Researcher: A histidine sits on a strand of our target, close to a loop bearing leucine and phenylalanine. The target is a pre-rRNA processing protein from Lotharella, possibly a single domain of it.

Target sequence: MVALFDNSVKLHILLDSSFLYYIVKNKINFFEIFNQFFNKNYILYVTECIIKEISNLKSHNKILIRFINNSTIKKLKCFHIQSYADRCITNKIKSTNLFTLATQDKLLIKTVIKFTRVISFKKKKIVVI

Starting nanobody: EVQLVESGGGLVQPGGSLRLSCTTSTSLSTFAEMGWYRQAPGKQRELVASITVLDIIDYADSMKGRFTISRDNARNTVFLEMNNLTTEDTAVYYCNAVRGYRFRGRKSYWGQGTQVTVSS

Predicted structure:
Amino acid sequence: MVALFDNSVKLHILLDSSFLYYIVKNKINFFEIFNQFFNKNYILYVTECIIKEISNLKSHNKILIRFINNSTIKKLKCFHIQSYADRCITNKIKSTNLFTLATQDKLLIKTVIKFTRVISFKKKKIVVI
Amino acid sequence: EVQLVESGGGLVQPGGSLRLSCTTSTSLSTFAEMGWYRQAPGKQRELVASITVLDIIDYADSMKGRFTISRDNARNTVFLEMNNLTTEDTAVYYCNAVRGYRFRGRKSYWGQGTQVTVSS
Repeated sequence: MVALFDNSVKLHILLDSSFLYYIVKNKINFFEIFNQFFNKNYILYVTECIIKEISNLKSHNKILIRFINNSTIKKLKCFHIQSYADRCITNKIKSTNLFTLATQDKLLIKTVIKFTRVISFKKKKIVVI
Repeated sequence: EVQLVESGGGLVQPGGSLRLSCTTSTSLSTFAEMGWYRQAPGKQRELVASITVLDIIDYADSMKGRFTISRDNARNTVFLEMNNLTTEDTAVYYCNAVRGYRFRGRKSYWGQGTQVTVSS
């Protein structure tokens, strides 16, 4: 039996720094919006590369780190040599076929759209591409 | 064509244990995620446990500590070890396999199910 789309199976959503920054900067009630839009049927992830990238930001880094340290966001280990966060994200999407990506980065969207769906905010509303 | 075959169900007394197996016709590496779901009469199908290609495991809250999911890539098999069973665990247990996303979605495959009955 083959199901093309099955709401009983949770989405695995990988978050990048641009998406997280947008949420904090615009004071978006992220969990309420995501719970309503996805019917609570999702799991959130960040990579170690994204955590490191956020830690090096000049502003909002404390709020972003607290957001990431929410117990509902899973942290993925990165076992790669000399890679940037965008490259790490792209590789995980391509190699696993597991993750939907949440990002505001237009260049990253163009890179991954052939492999997965993308979640973004437009005017503070969720758009799925 | 993808086939999922469950085995290991049956009748067990409360407090007992069972091990379910799900064997696939293709390599487990072709799936992004595999899992076990269950459906009791008159209820909706619910997640029991899932495991991703990266060994990320998710358990439904009521199953934590009692159930363990694992996989054996060499045998193309995913297991569910169920301990301390109660009558509330009585259901048909379904194996699920998910291929990753294409541009417009993901594909999901289901087995025919195996009955687990917990009764004295």

How do they meet?

Modeller: Every structure and binding effect here is predicted, and none is measured. The nanobody's CDR1 meets that histidine, H12, CDR2 lies against the target's K10, Y45 and L98, and CDR3 reaches from the target's N-terminus to its T116. Numbering runs sequentially along each chain, without an antibody scheme.

Researcher: What does I56N do in CDR2?

Modeller: I56 rests against the target's Y45 and K74. The variant is predicted to bind more weakly, so the starting design remains the current lead. It cannot be placed reliably, but a polar amide probably suits an aromatic ring and lysine's carbon chain less well than isoleucine does.

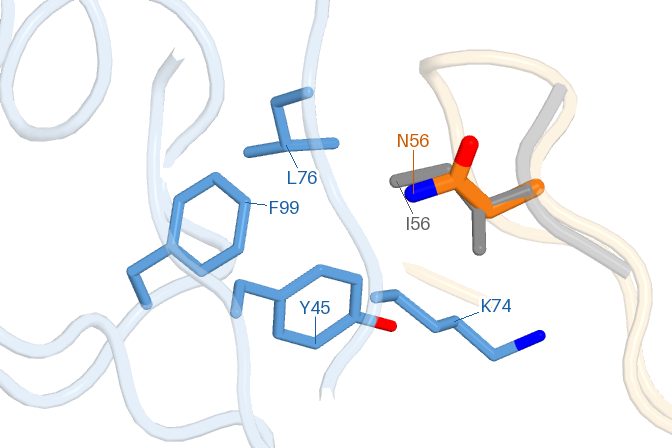
I56N beside target Y45 and K74, with the old side chain gray, the new one orange and target residues blue. Throughout, dashed lines are the polar contacts of just the one model drawn; the description keeps to bonds found in a majority of the models.

Researcher: And T52V, in the same loop?

Modeller: T52 touches the target's L98. With valine, the nanobody is predicted to bind much more weakly, and no dependable complex emerges. The side chains are similar in size, so threonine's hydroxyl may matter, perhaps for loop shape. The contact alone doesn't explain it.

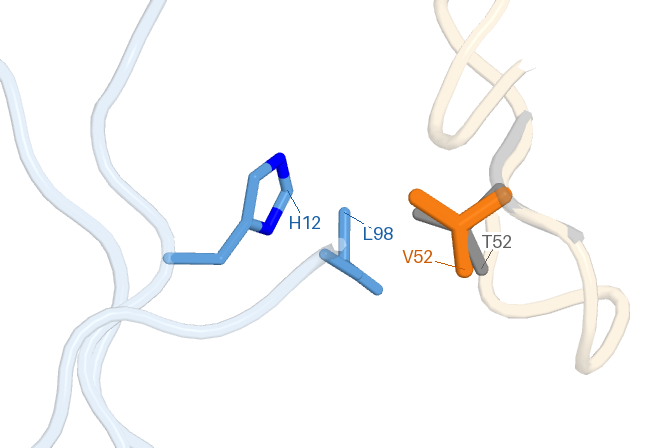
T52V overlaid on the earlier design's pose, near target H12 and L98.

Researcher: How about R102L/R104N/S108Q in CDR3?

Modeller: R102 has no consistent partner, R104 grazes the target's R117, and S108 hydrogen-bonds backbone to backbone with target A3. This design is predicted to bind more tightly and becomes the current lead. N104 settles against R117, while L102 brushes target N97 and F115, and Q108 target V9. Removing positive charge near R117 may help, though no swap is isolated.

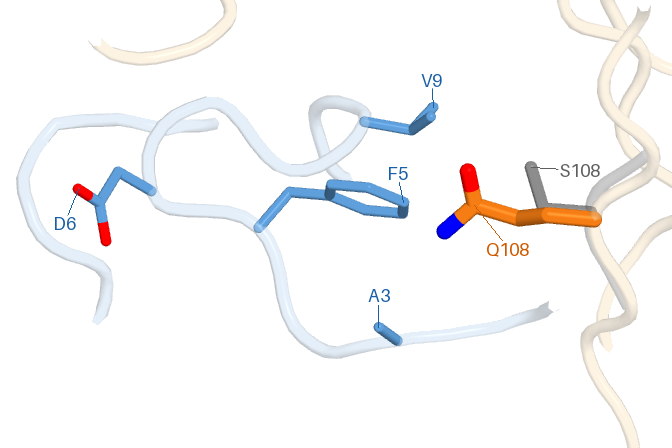
S108Q near target A3, F5, D6 and V9.

Researcher: What happens with T52V/D58R/R106Y?

Modeller: T52 meets target L98. D58, also in CDR2, forms a salt bridge with target K10 and touches I43, while R106 in CDR3 lies against target V9 and bonds to its backbone. The combination is predicted to bind far more weakly and is dropped. Its placement is uncertain. T52V is already costly alone, and arginine could repel K10.

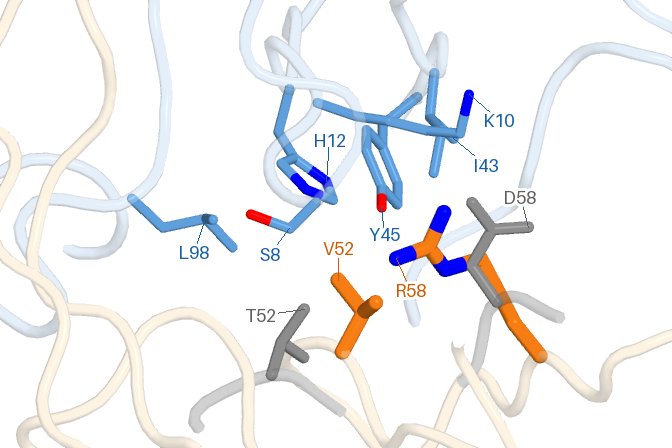
D58R and T52V with target K10, H12, I43 and L98.

Researcher: And A32D/E33T/D58E?

Modeller: In CDR1, A32 contacts target L98 and E33 hydrogen-bonds to target H12, while D58 pairs with target K10. This variant is predicted to bind much more weakly than the current lead, with no trustworthy arrangement. A charge beside leucine or loss of the histidine bond could be responsible, but the round cannot separate the swaps.

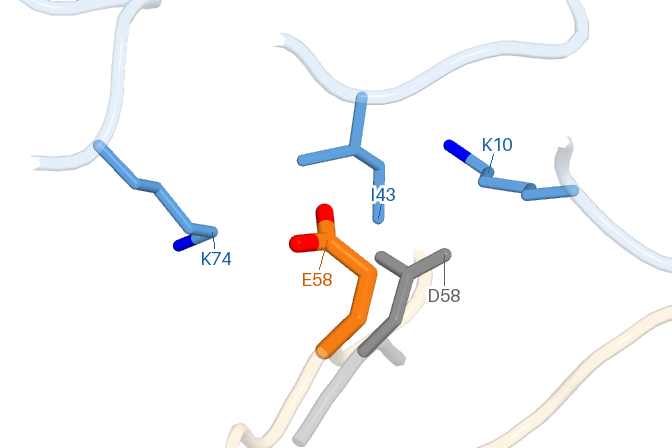
D58E near target K10, I43 and K74.

Researcher: What about I56K?

Modeller: It replaces the isoleucine lying against target Y45 and K74. The result is predicted to bind far more weakly, so isoleucine stays. The new contacts are unclear, but lysine plausibly adds repulsion from K74 to the loss of a hydrophobic fit.

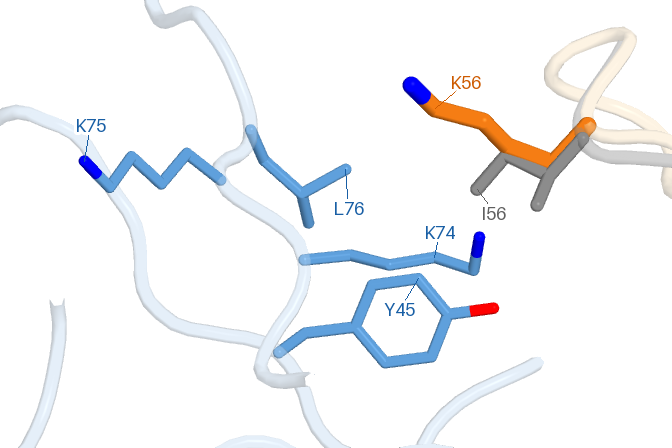
I56K beside target Y45, K74, K75 and L76.

Researcher: How does E33Y fare?

Modeller: E33 sits against target H12 and hydrogen-bonds to it. With tyrosine there, the design is predicted to bind much more weakly and is set aside. No clear binding geometry appears. The bulky ring probably cannot reproduce the carboxylate's bond to histidine.

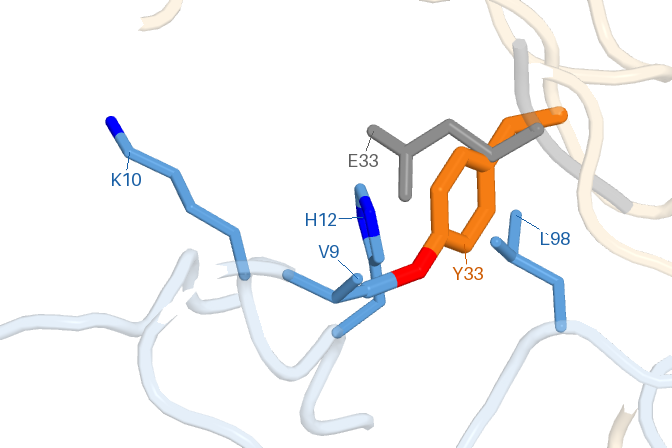
E33Y among target V9, K10, H12 and L98.

Researcher: What comes of I56V/Y101F/L102F?

Modeller: I56 meets target Y45 and K74. In CDR3, Y101 contacts target L11 and T116, and L102 skims target N97 and F115. The variant is predicted to bind more weakly, leaving the current lead in place. V56 keeps the same partners, but the nanobody shifts, putting F101 on N97 and F115, and F102 on L11. That rearranged loop may fit less well.

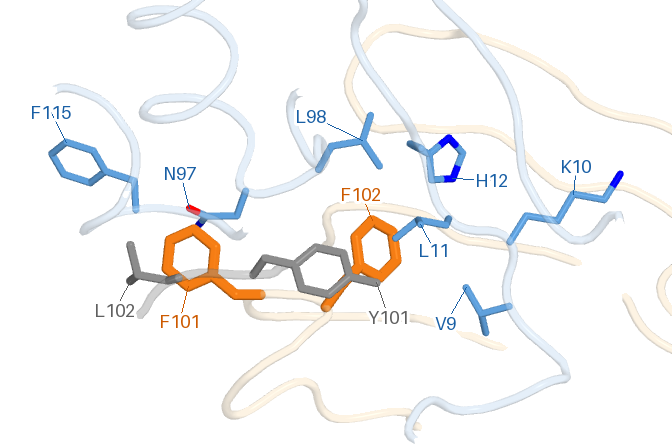
Y101F and L102F near target L11, N97, L98 and F115.

Researcher: And R99G/G100R/F103L, all in CDR3?

Modeller: R99 lightly touches target N97, G100 bonds backbone to backbone with it, and F103 leans on target K114. This set is predicted to bind far more weakly and is not kept. There is no reliable structure to inspect. The loop may need glycine's flexibility at 100, although any of these swaps could contribute.

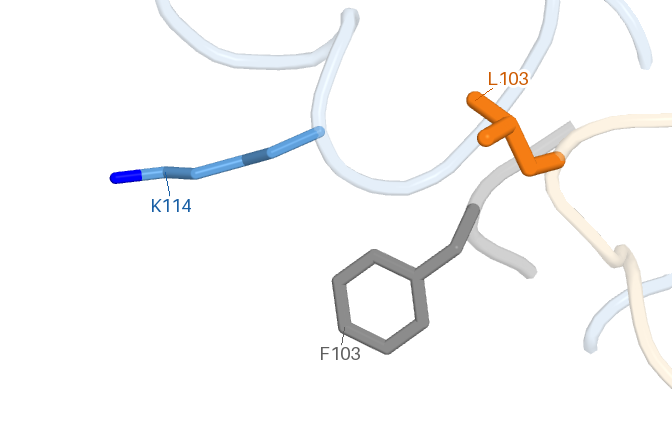
F103L overlaid on the earlier design's pose, beside target K114.

Researcher: What does D58E do alone?

Modeller: D58 touches target K10 and I43, making a salt bridge with the lysine. The glutamate version is predicted to bind more weakly, so aspartate stays. E58 still meets I43 but loses K10. Since the charge is unchanged, the extra carbon probably misplaces the carboxylate.

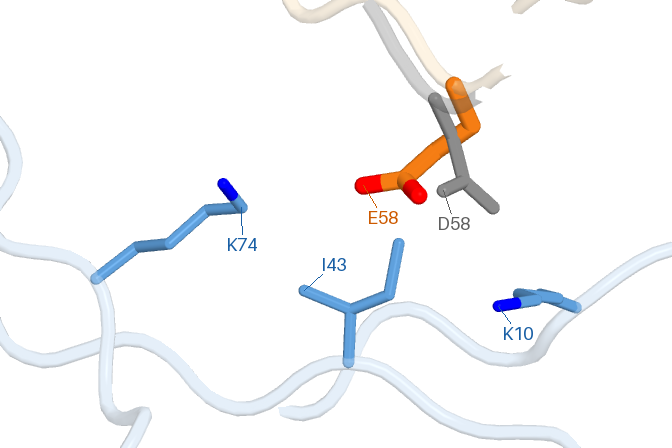
D58E with target K10, I43 and K74.

Researcher: How about A32I/E33M/Y101T?

Modeller: A32 contacts target L98, E33 bonds to target H12, and Y101 meets target L11 and T116. The design is predicted to bind more weakly and is discarded. In a shifted complex, I32 meets target N97, M33 touches target V9 and H12 without the hydrogen bond, and T101 has no lasting contact. I56 trades target K74 for L76, and R106 gains bonds to the target backbone at N97 and L98. The gains apparently don't offset the losses.

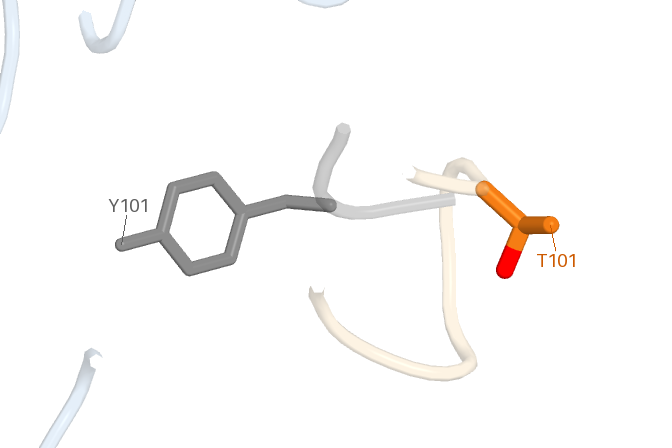
Y101T, with the old binder overlaid on the new pose and no target residue close enough to draw.

Researcher: What about F103R?

Modeller: F103 rests on target K114. With arginine, the nanobody is predicted to bind much more tightly, making this the current lead. The binder repositions, and R103 lies along target I113 through R117. It hydrogen-bonds to the target backbone at I113, T116 and I129, and pairs backbone to backbone with F115. Nearby, Y101 trades target T116 for F115, and L102 gains target F99 and T116. Arginine's reach and hydrogen-bond donors likely suit these backbone oxygens well enough to outweigh R117's nearby positive charge.

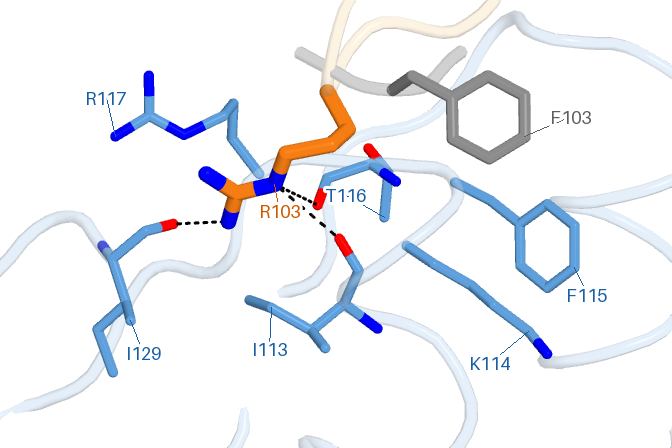
F103R with target I113, K114, F115, T116, R117 and I129.

Researcher: And T52S/L102G/R106G?

Modeller: T52 touches target L98. L102 now contacts target F99, T100 and T116 and shares a backbone bond with F115, while R106 bonds to target N97's backbone. The variant is predicted to bind far more weakly and goes no further. S52 retains L98, but G102 makes only glancing contacts, G106 has no regular partner, and the binder's I56 and Y101 change neighbours. The glycines probably both remove contact surface and loosen CDR3.

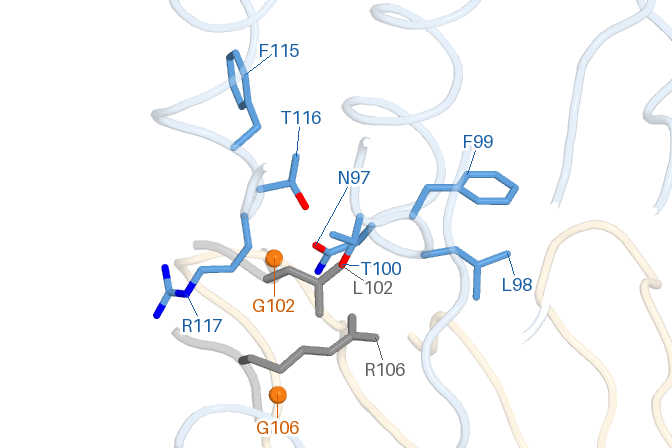
L102G and R106G near target N97, F99, T100, F115 and T116.

Researcher: What happens with A32V/G105W/R106F?

Modeller: A32 meets target L98, G105 in CDR3 has no stable contact, and R106 bonds to target N97's backbone. Together these give a design predicted to bind more tightly, which becomes the current lead. V32 spans N97 and L98, W105 reaches target V2, and F106 covers target V9. As the binder shifts, E33 gains a salt bridge and S50 a hydrogen bond to target K10, and L54 reaches L98. Its Y37 and V53 release target S8 and T96, respectively. Added hydrophobic contact and a better-held K10 may share the credit.

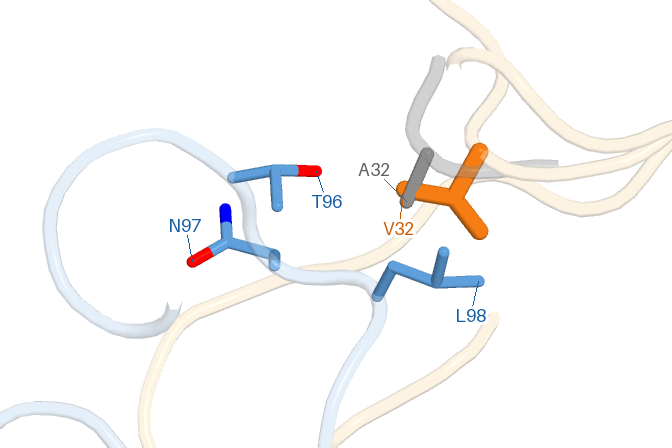
A32V beside target T96, N97 and L98.

Researcher: How does L54V/I56H/Q108L fare?

Modeller: L54 in CDR2 lies on target L98 and F99, and I56 on target Y45 and K74. Q108 hydrogen-bonds to target S8 and touches V9. This variant is predicted to bind more weakly, so the current lead stands. H56 keeps the same partners, but V54 retains only F99 and L108 only V9. Losing the L98 contact and S8 bond may outweigh gains elsewhere, including the binder's V53 reaching L98.

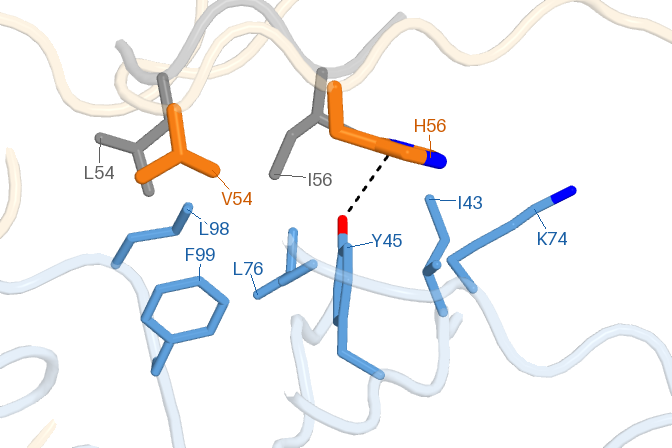
I56H and L54V near target Y45, K74, L98 and F99.

Researcher: Which design is best overall?

Modeller: The one carrying A32V/R102L/F103R/R104N/G105W/R106F/S108Q. It is predicted to bind much more tightly than the start, and its interface is modelled with confidence.

Final sequence: EVQLVESGGGLVQPGGSLRLSCTTSTSLSTFVEMGWYRQAPGKQRELVASITVLDIIDYADSMKGRFTISRDNARNTVFLEMNNLTTEDTAVYYCNAVRGYLRNWFKQYWGQGTQVTVSS

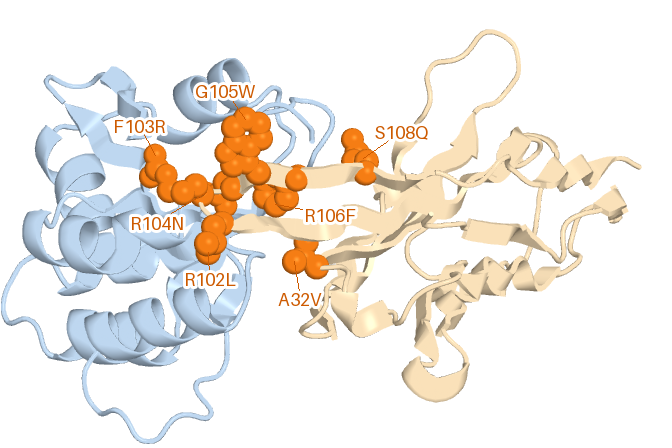
The whole final complex, with the target pale blue, the binder pale orange and side chains that differ from the start as orange spheres.

Researcher: So what does this target want from a binder?

Modeller: The predictions favor arginine at binder position 103, bonding to the target backbone around I113, T116 and I129. Single swaps also support keeping glutamate at 33 for target H12, threonine at 52 beside target L98, hydrophobic isoleucine at 56 against target Y45 and K74, and the short aspartate at 58 for target K10.

Grouped swaps lend less certain support to a neutral, polar asparagine at 104 near target R117, aromatics at 105 and 106 over target V2 and V9, aliphatic side chains at 32, 54 and 102, and glutamine at 108 for target S8. The predictions argue against asparagine or lysine at 56, valine at 52, tyrosine at 33 and a longer acid at 58, and more tentatively against replacing the binder's G100 or trimming CDR3's contacting side chains to glycine.